# Designing a minibinder against an archaeal Toprim domain protein

How does a small helical protein hold on to a surface where a few nonpolar side chains lie among charged groups and exposed loop backbone? Burying nonpolar atoms is generally favorable, but each polar group that loses its water needs a partner in return. This is the problem posed by our target, a Toprim domain-containing protein from Archaea.

Target sequence: MGHSNRSFPSNDRELLEAIDGWIEDVNMLDEGTVILVEGMKDTTALRTLGVVHPIVEVNKGRNMFDLVSDLRSEGCVNLVILTDWDRTGGIIASRIRKACSRLGVDYDLDRRRELSFLVGKWISCVESLPVFISHLDR

Starting binder, 80 residues: SKTMGELVEEQVEKLTNPESKKILREAGRIYDKYRAQGNSPLAAAIKALKEVKKILEKRLPSKRNREKVLGGFHIAADNL

A model of the two together, with the target as the first chain:
Amino acid sequence: MGHSNRSFPSNDRELLEAIDGWIEDVNMLDEGTVILVEGMKDTTALRTLGVVHPIVEVNKGRNMFDLVSDLRSEGCVNLVILTDWDRTGGIIASRIRKACSRLGVDYDLDRRRELSFLVGKWISCVESLPVFISHLDR
Amino acid sequence: SKTMGELVEEQVEKLTNPESKKILREAGRIYDKYRAQGNSPLAAAIKALKEVKKILEKRLPSKRNREKVLGGFHIAADNL
Repeated sequence: MGHSNRSFPSNDRELLEAIDGWIEDVNMLDEGTVILVEGMKDTTALRTLGVVHPIVEVNKGRNMFDLVSDLRSEGCVNLVILTDWDRTGGIIASRIRKACSRLGVDYDLDRRRELSFLVGKWISCVESLPVFISHLDR
Repeated sequence: SKTMGELVEEQVEKLTNPESKKILREAGRIYDKYRAQGNSPLAAAIKALKEVKKILEKRLPSKRNREKVLGGFHIAADNL
């Protein structure tokens, strides 16, 4: 049941349901989806939440054209960009998006945008999401 | 230093359903097959996932159990 809700949740239960829907939507993405995050703590957080695609941790100093080219050659057909929704994470996301556009590799910024809409008032990264959820779920 | 088989067994210990355990062990072997063919860790994971998802749909009717197996597979692969 992966349905996005365009209005902001009215309470903690609705927010939890929206976050669960986000996880379900991510897991329903087709084979060949690879998720890009900034670090190992983001990977651990996503696995705690039950995310099931391959996850690659971005080396910030790396040429993003080379990164995307390597991912494409390894069988990636869709890149979900889940860098932090702060200034630095946005810069990294933009670099990855531009590389994807130049190489003709499909990318997804909608998952990052939706998550930041739901939780961006309180947290700026997926690393913090499991603890945030635990506070909502009492 | 741990092998895929060893990491898979750590995740198998967290499962309760016998068929889920069996499929997770198979998933580890499928990953190793693709690695033996010269695929990178990521390429092997992508190729194994395609096969494993088909096996799961055929042999595990419970969506929750299928997700637990996939979760265990990815955690094992993450820790290689």

All structures and effects on binding described here come from a model's assessment of the interface, not from measurement.

The starting binder meets the target mainly through helices 3 and 4. In helix 3, L42 rests against target P54, V56 and E74, A43 against E74, I46 against G75, and K50 and K53 against E31. Binder S40, in the preceding loop, hydrogen-bonds to target E74.

In helix 4, K63 forms a salt bridge with target E24, and L70 lies on target V52. Binder H74 fits against target R47, V52, H53 and P54 and hydrogen-bonds to the backbone of V52. Binder I75 and D78 both touch target R47, with D78 forming a salt bridge.

Each mutant carries one replacement and is compared with the reference, the best design up to that point.

## Helix 4, from target E24 to R47

The mutant E67R underperforms the starting design in silico. Binder E67 only grazes target V52, whereas the arginine forms a salt bridge with target E24, and binder L49 gains contact with target P54. These gains do not explain the result, and E67 stays. A new salt bridge need not be a net benefit, since both partners must give up some water to form it.

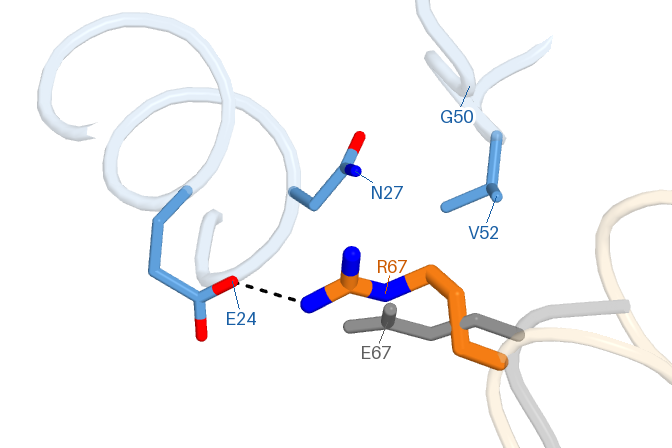
Binder replacement E67R, with the old side chain in gray, the new one in orange, and target E24, N27, G50 and V52 in blue. Only one of the repeated predictions is pictured each time, with dashes for its possible hydrogen bonds; some don't hold up in repeat predictions, and the text doesn't count them.

With I75D, the binder is far less likely to bind, by the model. The isoleucine lies against target R47, while the aspartate mutant cannot be placed reliably on the target. An acid beside an arginine may look attractive, but arginine also has a hydrocarbon stem, which probably suits a nonpolar neighbor. The reference keeps I75.

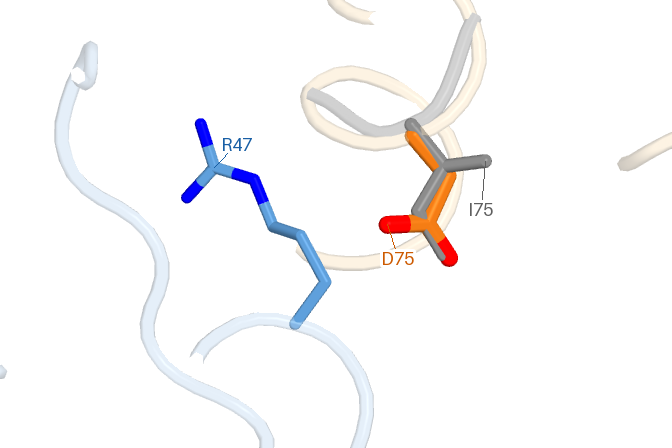
Binder replacement I75D beside target R47, with the mutant overlaid on the reference pose.

The predicted effect of D78L is strongly negative. Leucine cannot make the aspartate's salt bridge to target R47, and the model finds no convincing arrangement for the complex, so D78 remains. Together with the previous mutant, this suggests that R47 needs different things from its neighbors: nonpolar contact from binder position 75 and negative charge from position 78.

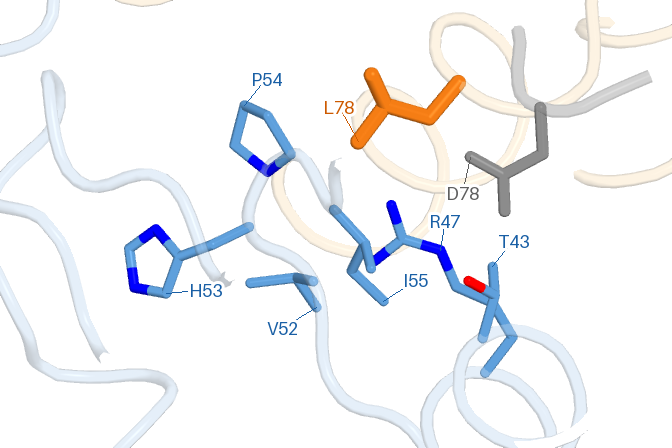
Binder replacement D78L, shown with target T43, R47, V52, H53, P54 and I55.

G71N outperforms the reference in silico. Glycine, having no side chain, makes only glancing contact with target V52. Asparagine hydrogen-bonds to the backbone of target R47 and V51 and sits against G50, while binder L49 comes to rest on target P54. An amide can both donate and accept hydrogen bonds, so it plausibly satisfies backbone groups that glycine leaves unpartnered. This mutant becomes the reference.

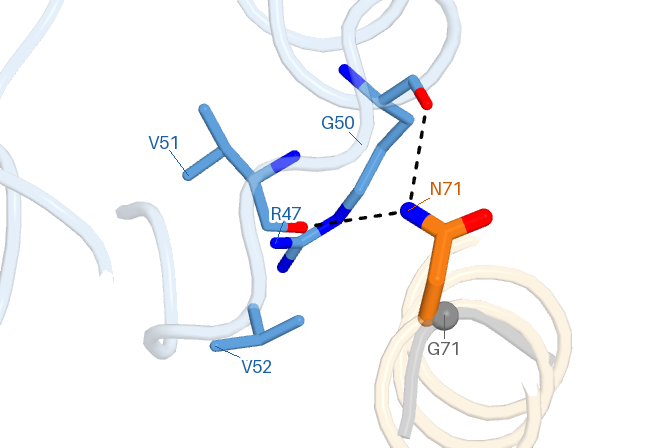
Binder replacement G71N among target R47, G50, V51 and V52.

E67R, now made in the presence of N71, has essentially no predicted effect. Where glutamate skims target N27 and V52, arginine makes fuller contact with both and again pairs with target E24. However, binder N71 loses its contact with target G50 and its hydrogen bond to the V51 backbone. The gains and losses may cancel, and the replacement is not kept. Notice that the same replacement can fare differently in different backgrounds.

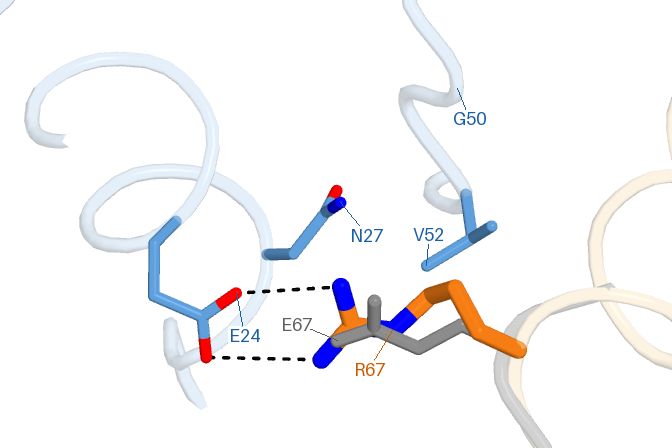
Binder replacement E67R, drawn with target E24, N27, G50 and V52.

## Helix 1

The E13A mutant is about as likely to bind as the reference, by the model. Neither glutamate nor alanine at this helix 1 position keeps any lasting contact with the target, which probably explains why removing the charge matters so little. The reference is unchanged.

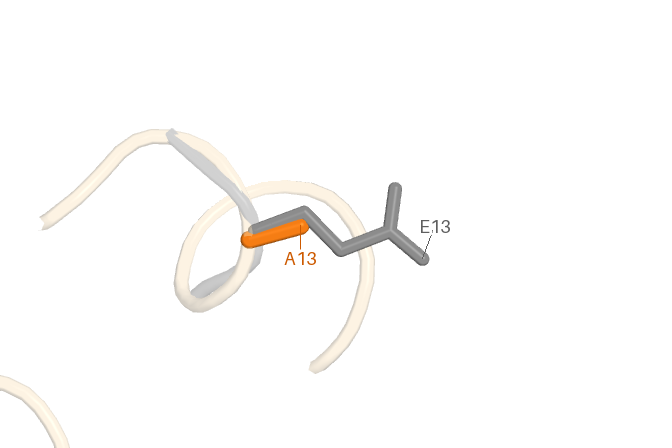
Binder replacement E13A, with no target residue near enough to be drawn.

For E6Q, the predicted effect is neutral. The acid becomes an amide of similar size, and neither engages the target consistently. E6 is retained. Such a result concerns the interface and says little about how surface charge affects folding or solubility.

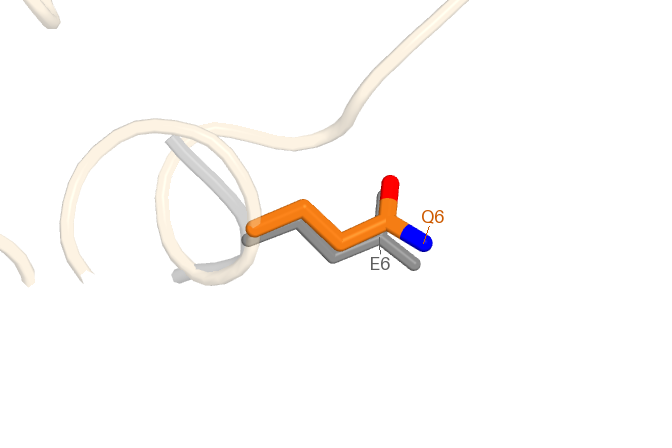
Binder replacement E6Q, with no target residue close enough to appear.

## Helices 3 and 4 along target R47 to P54

D78Y underperforms by a wide margin in silico. The salt bridge to target R47 disappears, and the binder adopts a different pose, with the tyrosine against target G120 and K121. These new contacts belong to a rearranged complex, so they should not be read as additions to the old interface. D78 stays, and its charge appears to help position the whole binder.

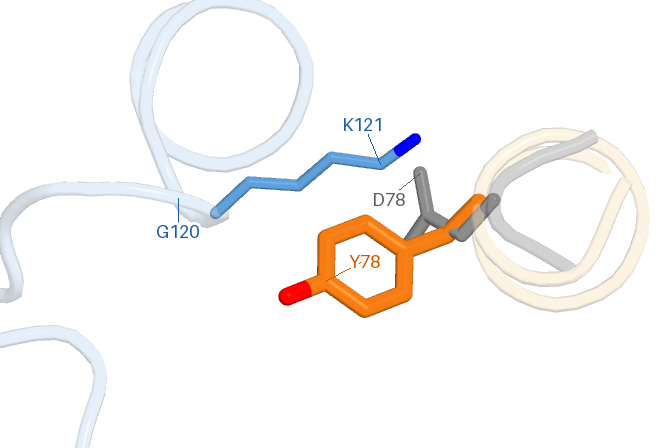
Binder replacement D78Y near target G120 and K121, with the reference binder overlaid on the mutant's pose.

L49Y performs on a par with the reference in silico. Leucine, in helix 3, touches target P54. Tyrosine keeps that contact, extends to target E31 and H53, and hydrogen-bonds to H53, while binder K53 gains a salt bridge with E31. The added contacts bring no predicted advantage, perhaps because accommodating a large ring and desolvating its hydroxyl cost as much as they return. Tyrosine is not carried forward.

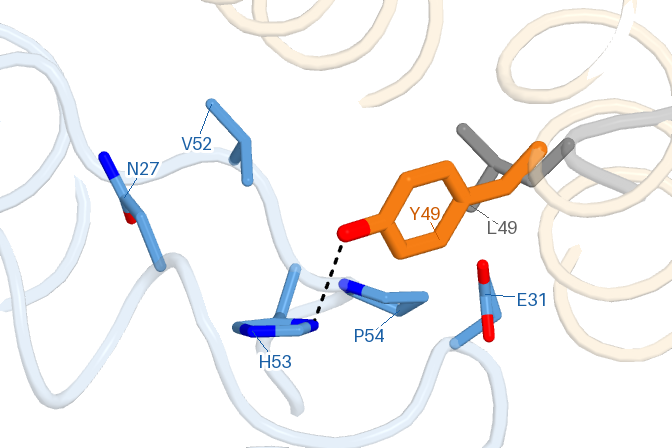
Binder replacement L49Y with target N27, E31, V52, H53 and P54.

N71D makes the design less likely to bind, by the model. Asparagine's hydrogen bonds to the backbone of target R47 and V51 are lost, and in an altered pose the aspartate pairs with target R113. The two side chains are nearly the same shape, but a charged carboxylate cannot donate hydrogen bonds and is repelled by carbonyl oxygens. We can infer that this site favors a donor, and N71 is kept.

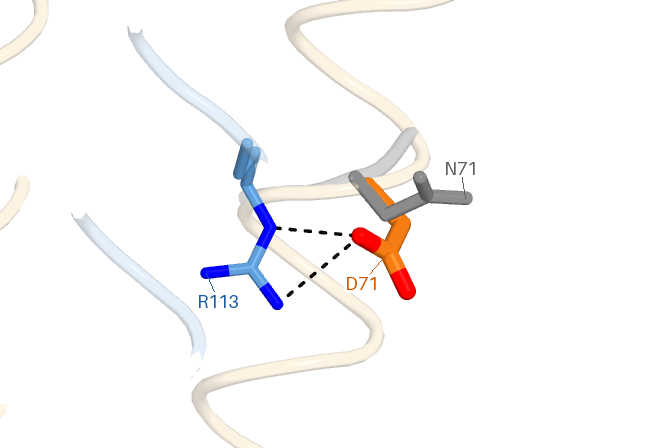
Binder replacement N71D and target R113, with the reference binder superimposed on the mutant's pose.

The predicted effect of L49V is positive. Leucine's contact with target P54 is lost, and the shorter valine only brushes target E31, so the contacts do not account for the gain. A smaller residue might let helix 3 settle more comfortably, but size alone is an incomplete explanation, since tyrosine does as well as leucine. This mutant, carrying both V49 and N71, becomes the reference.

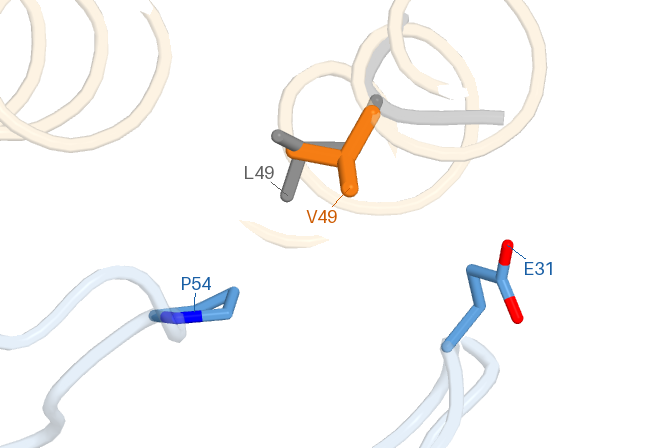
Binder replacement L49V beside target E31 and P54.

## Around target N27 and E31

E67L neither outperforms nor underperforms the reference in silico. In this background glutamate lies against target N27, whereas leucine is only marginally in touch with N27 and V52. The hydrogen bond from binder H74 also shifts from the backbone of target V52 to that of H53. The charge at position 67 therefore seems dispensable, but leucine offers no advantage and E67 remains.

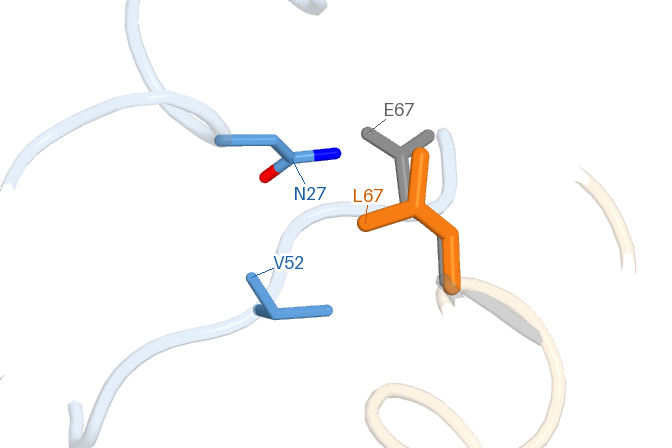
Binder replacement E67L with target N27 and V52.

By the model, K50R leaves the likelihood of binding about where it was. Lysine rests against target E31, while arginine makes only faint contact with E31 and G32. Both supply positive charge near an acidic residue, which may matter more here than a close fit. The reference keeps K50.

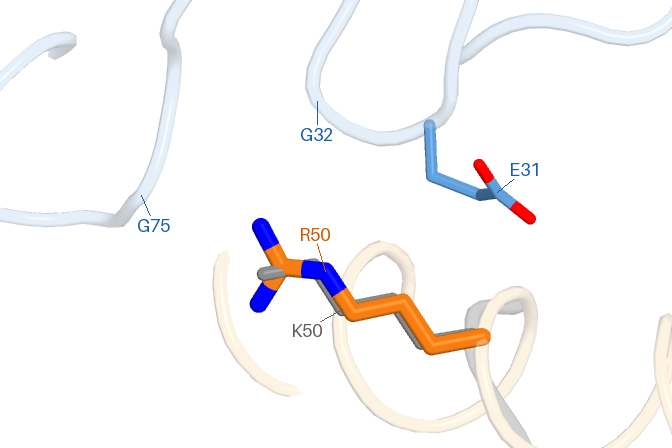
Binder replacement K50R near target E31, G32 and G75.

K53R has no appreciable predicted effect. Lysine lies along target E31 and forms a salt bridge with it, whereas arginine merely skirts target N27, E31, V52 and H53. K53 is retained, although its salt bridge apparently contributes little. Ion pairs that look alike in a structure can differ greatly in importance.

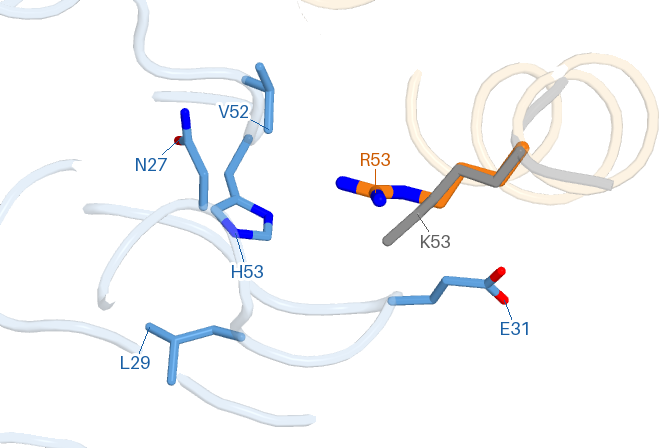
Binder replacement K53R among target N27, L29, E31, V52 and H53.

## The partners of target R47 and E74

The D78I mutant is much less likely to bind, by the model. Isoleucine removes the charge that pairs with target R47, and no dependable pose emerges. Leucine, tyrosine and isoleucine differ in shape yet all carry a large predicted penalty. The missing carboxylate is the simplest shared explanation, though added bulk may contribute. D78 stays.

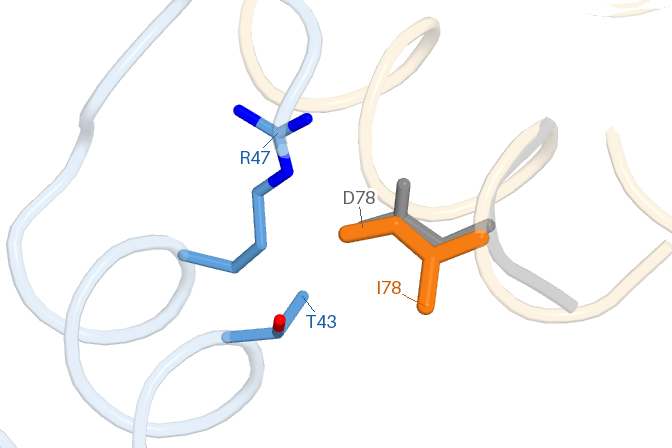
Binder replacement D78I with target T43 and R47, the mutant overlaid on the reference pose.

S40A matches the reference in silico. The serine in this binder loop hydrogen-bonds to target E74, while alanine, lacking a hydroxyl, scarcely reaches it. Water may readily take the serine's place as a partner for the glutamate. The replacement is not adopted.

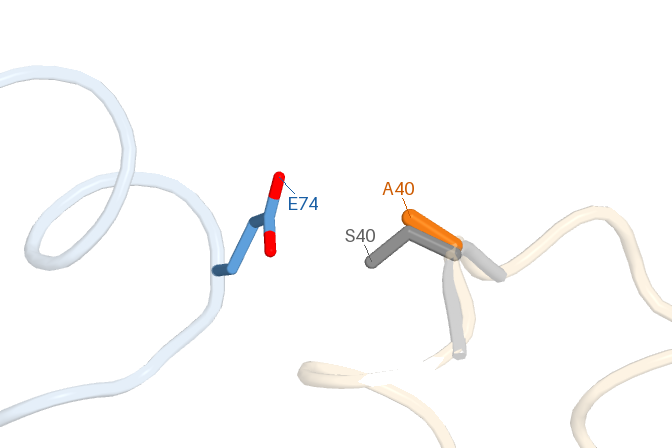
Binder replacement S40A next to target E74.

## The interface as a whole

The best design overall combines G71N and L49V. It outperforms the starting binder by a large margin in silico, and its interface is predicted with confidence.

Final sequence: SKTMGELVEEQVEKLTNPESKKILREAGRIYDKYRAQGNSPLAAAIKAVKEVKKILEKRLPSKRNREKVLNGFHIAADNL

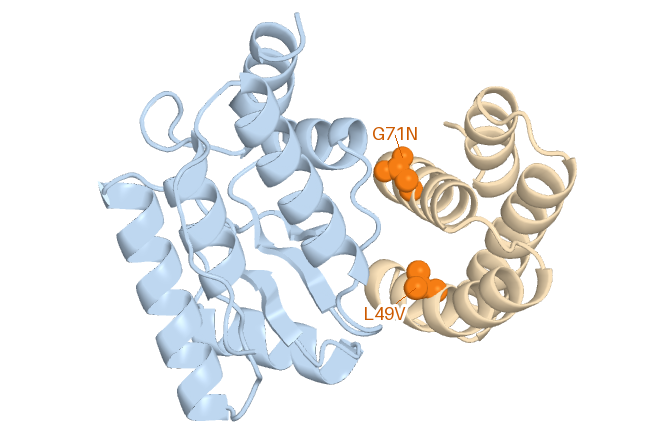
The final complex, with the target in pale blue, the binder in pale orange, and the side chains that differ from the start as orange spheres.

The predictions favor a binder anchored by helix 4 on target R47 and the loop that follows it. They call for an acid at binder position 78 to pair with R47, a nonpolar side chain at 75 to lie against it, and a neutral amide at 71 to hydrogen-bond to the target backbone. Binder L42, L70 and H74 cover the patch around target V52, P54 and V56, although no mutant tests their importance.

At binder position 49, the model prefers compact valine to leucine or tyrosine. It tolerates alanine at 40, arginine at 50 or 53, leucine at 67 and the helix 1 replacements tried, while arginine at 67 is neutral at best. What the predictions advise against is a bulky uncharged residue at 78, or an aspartate at 71 or 75.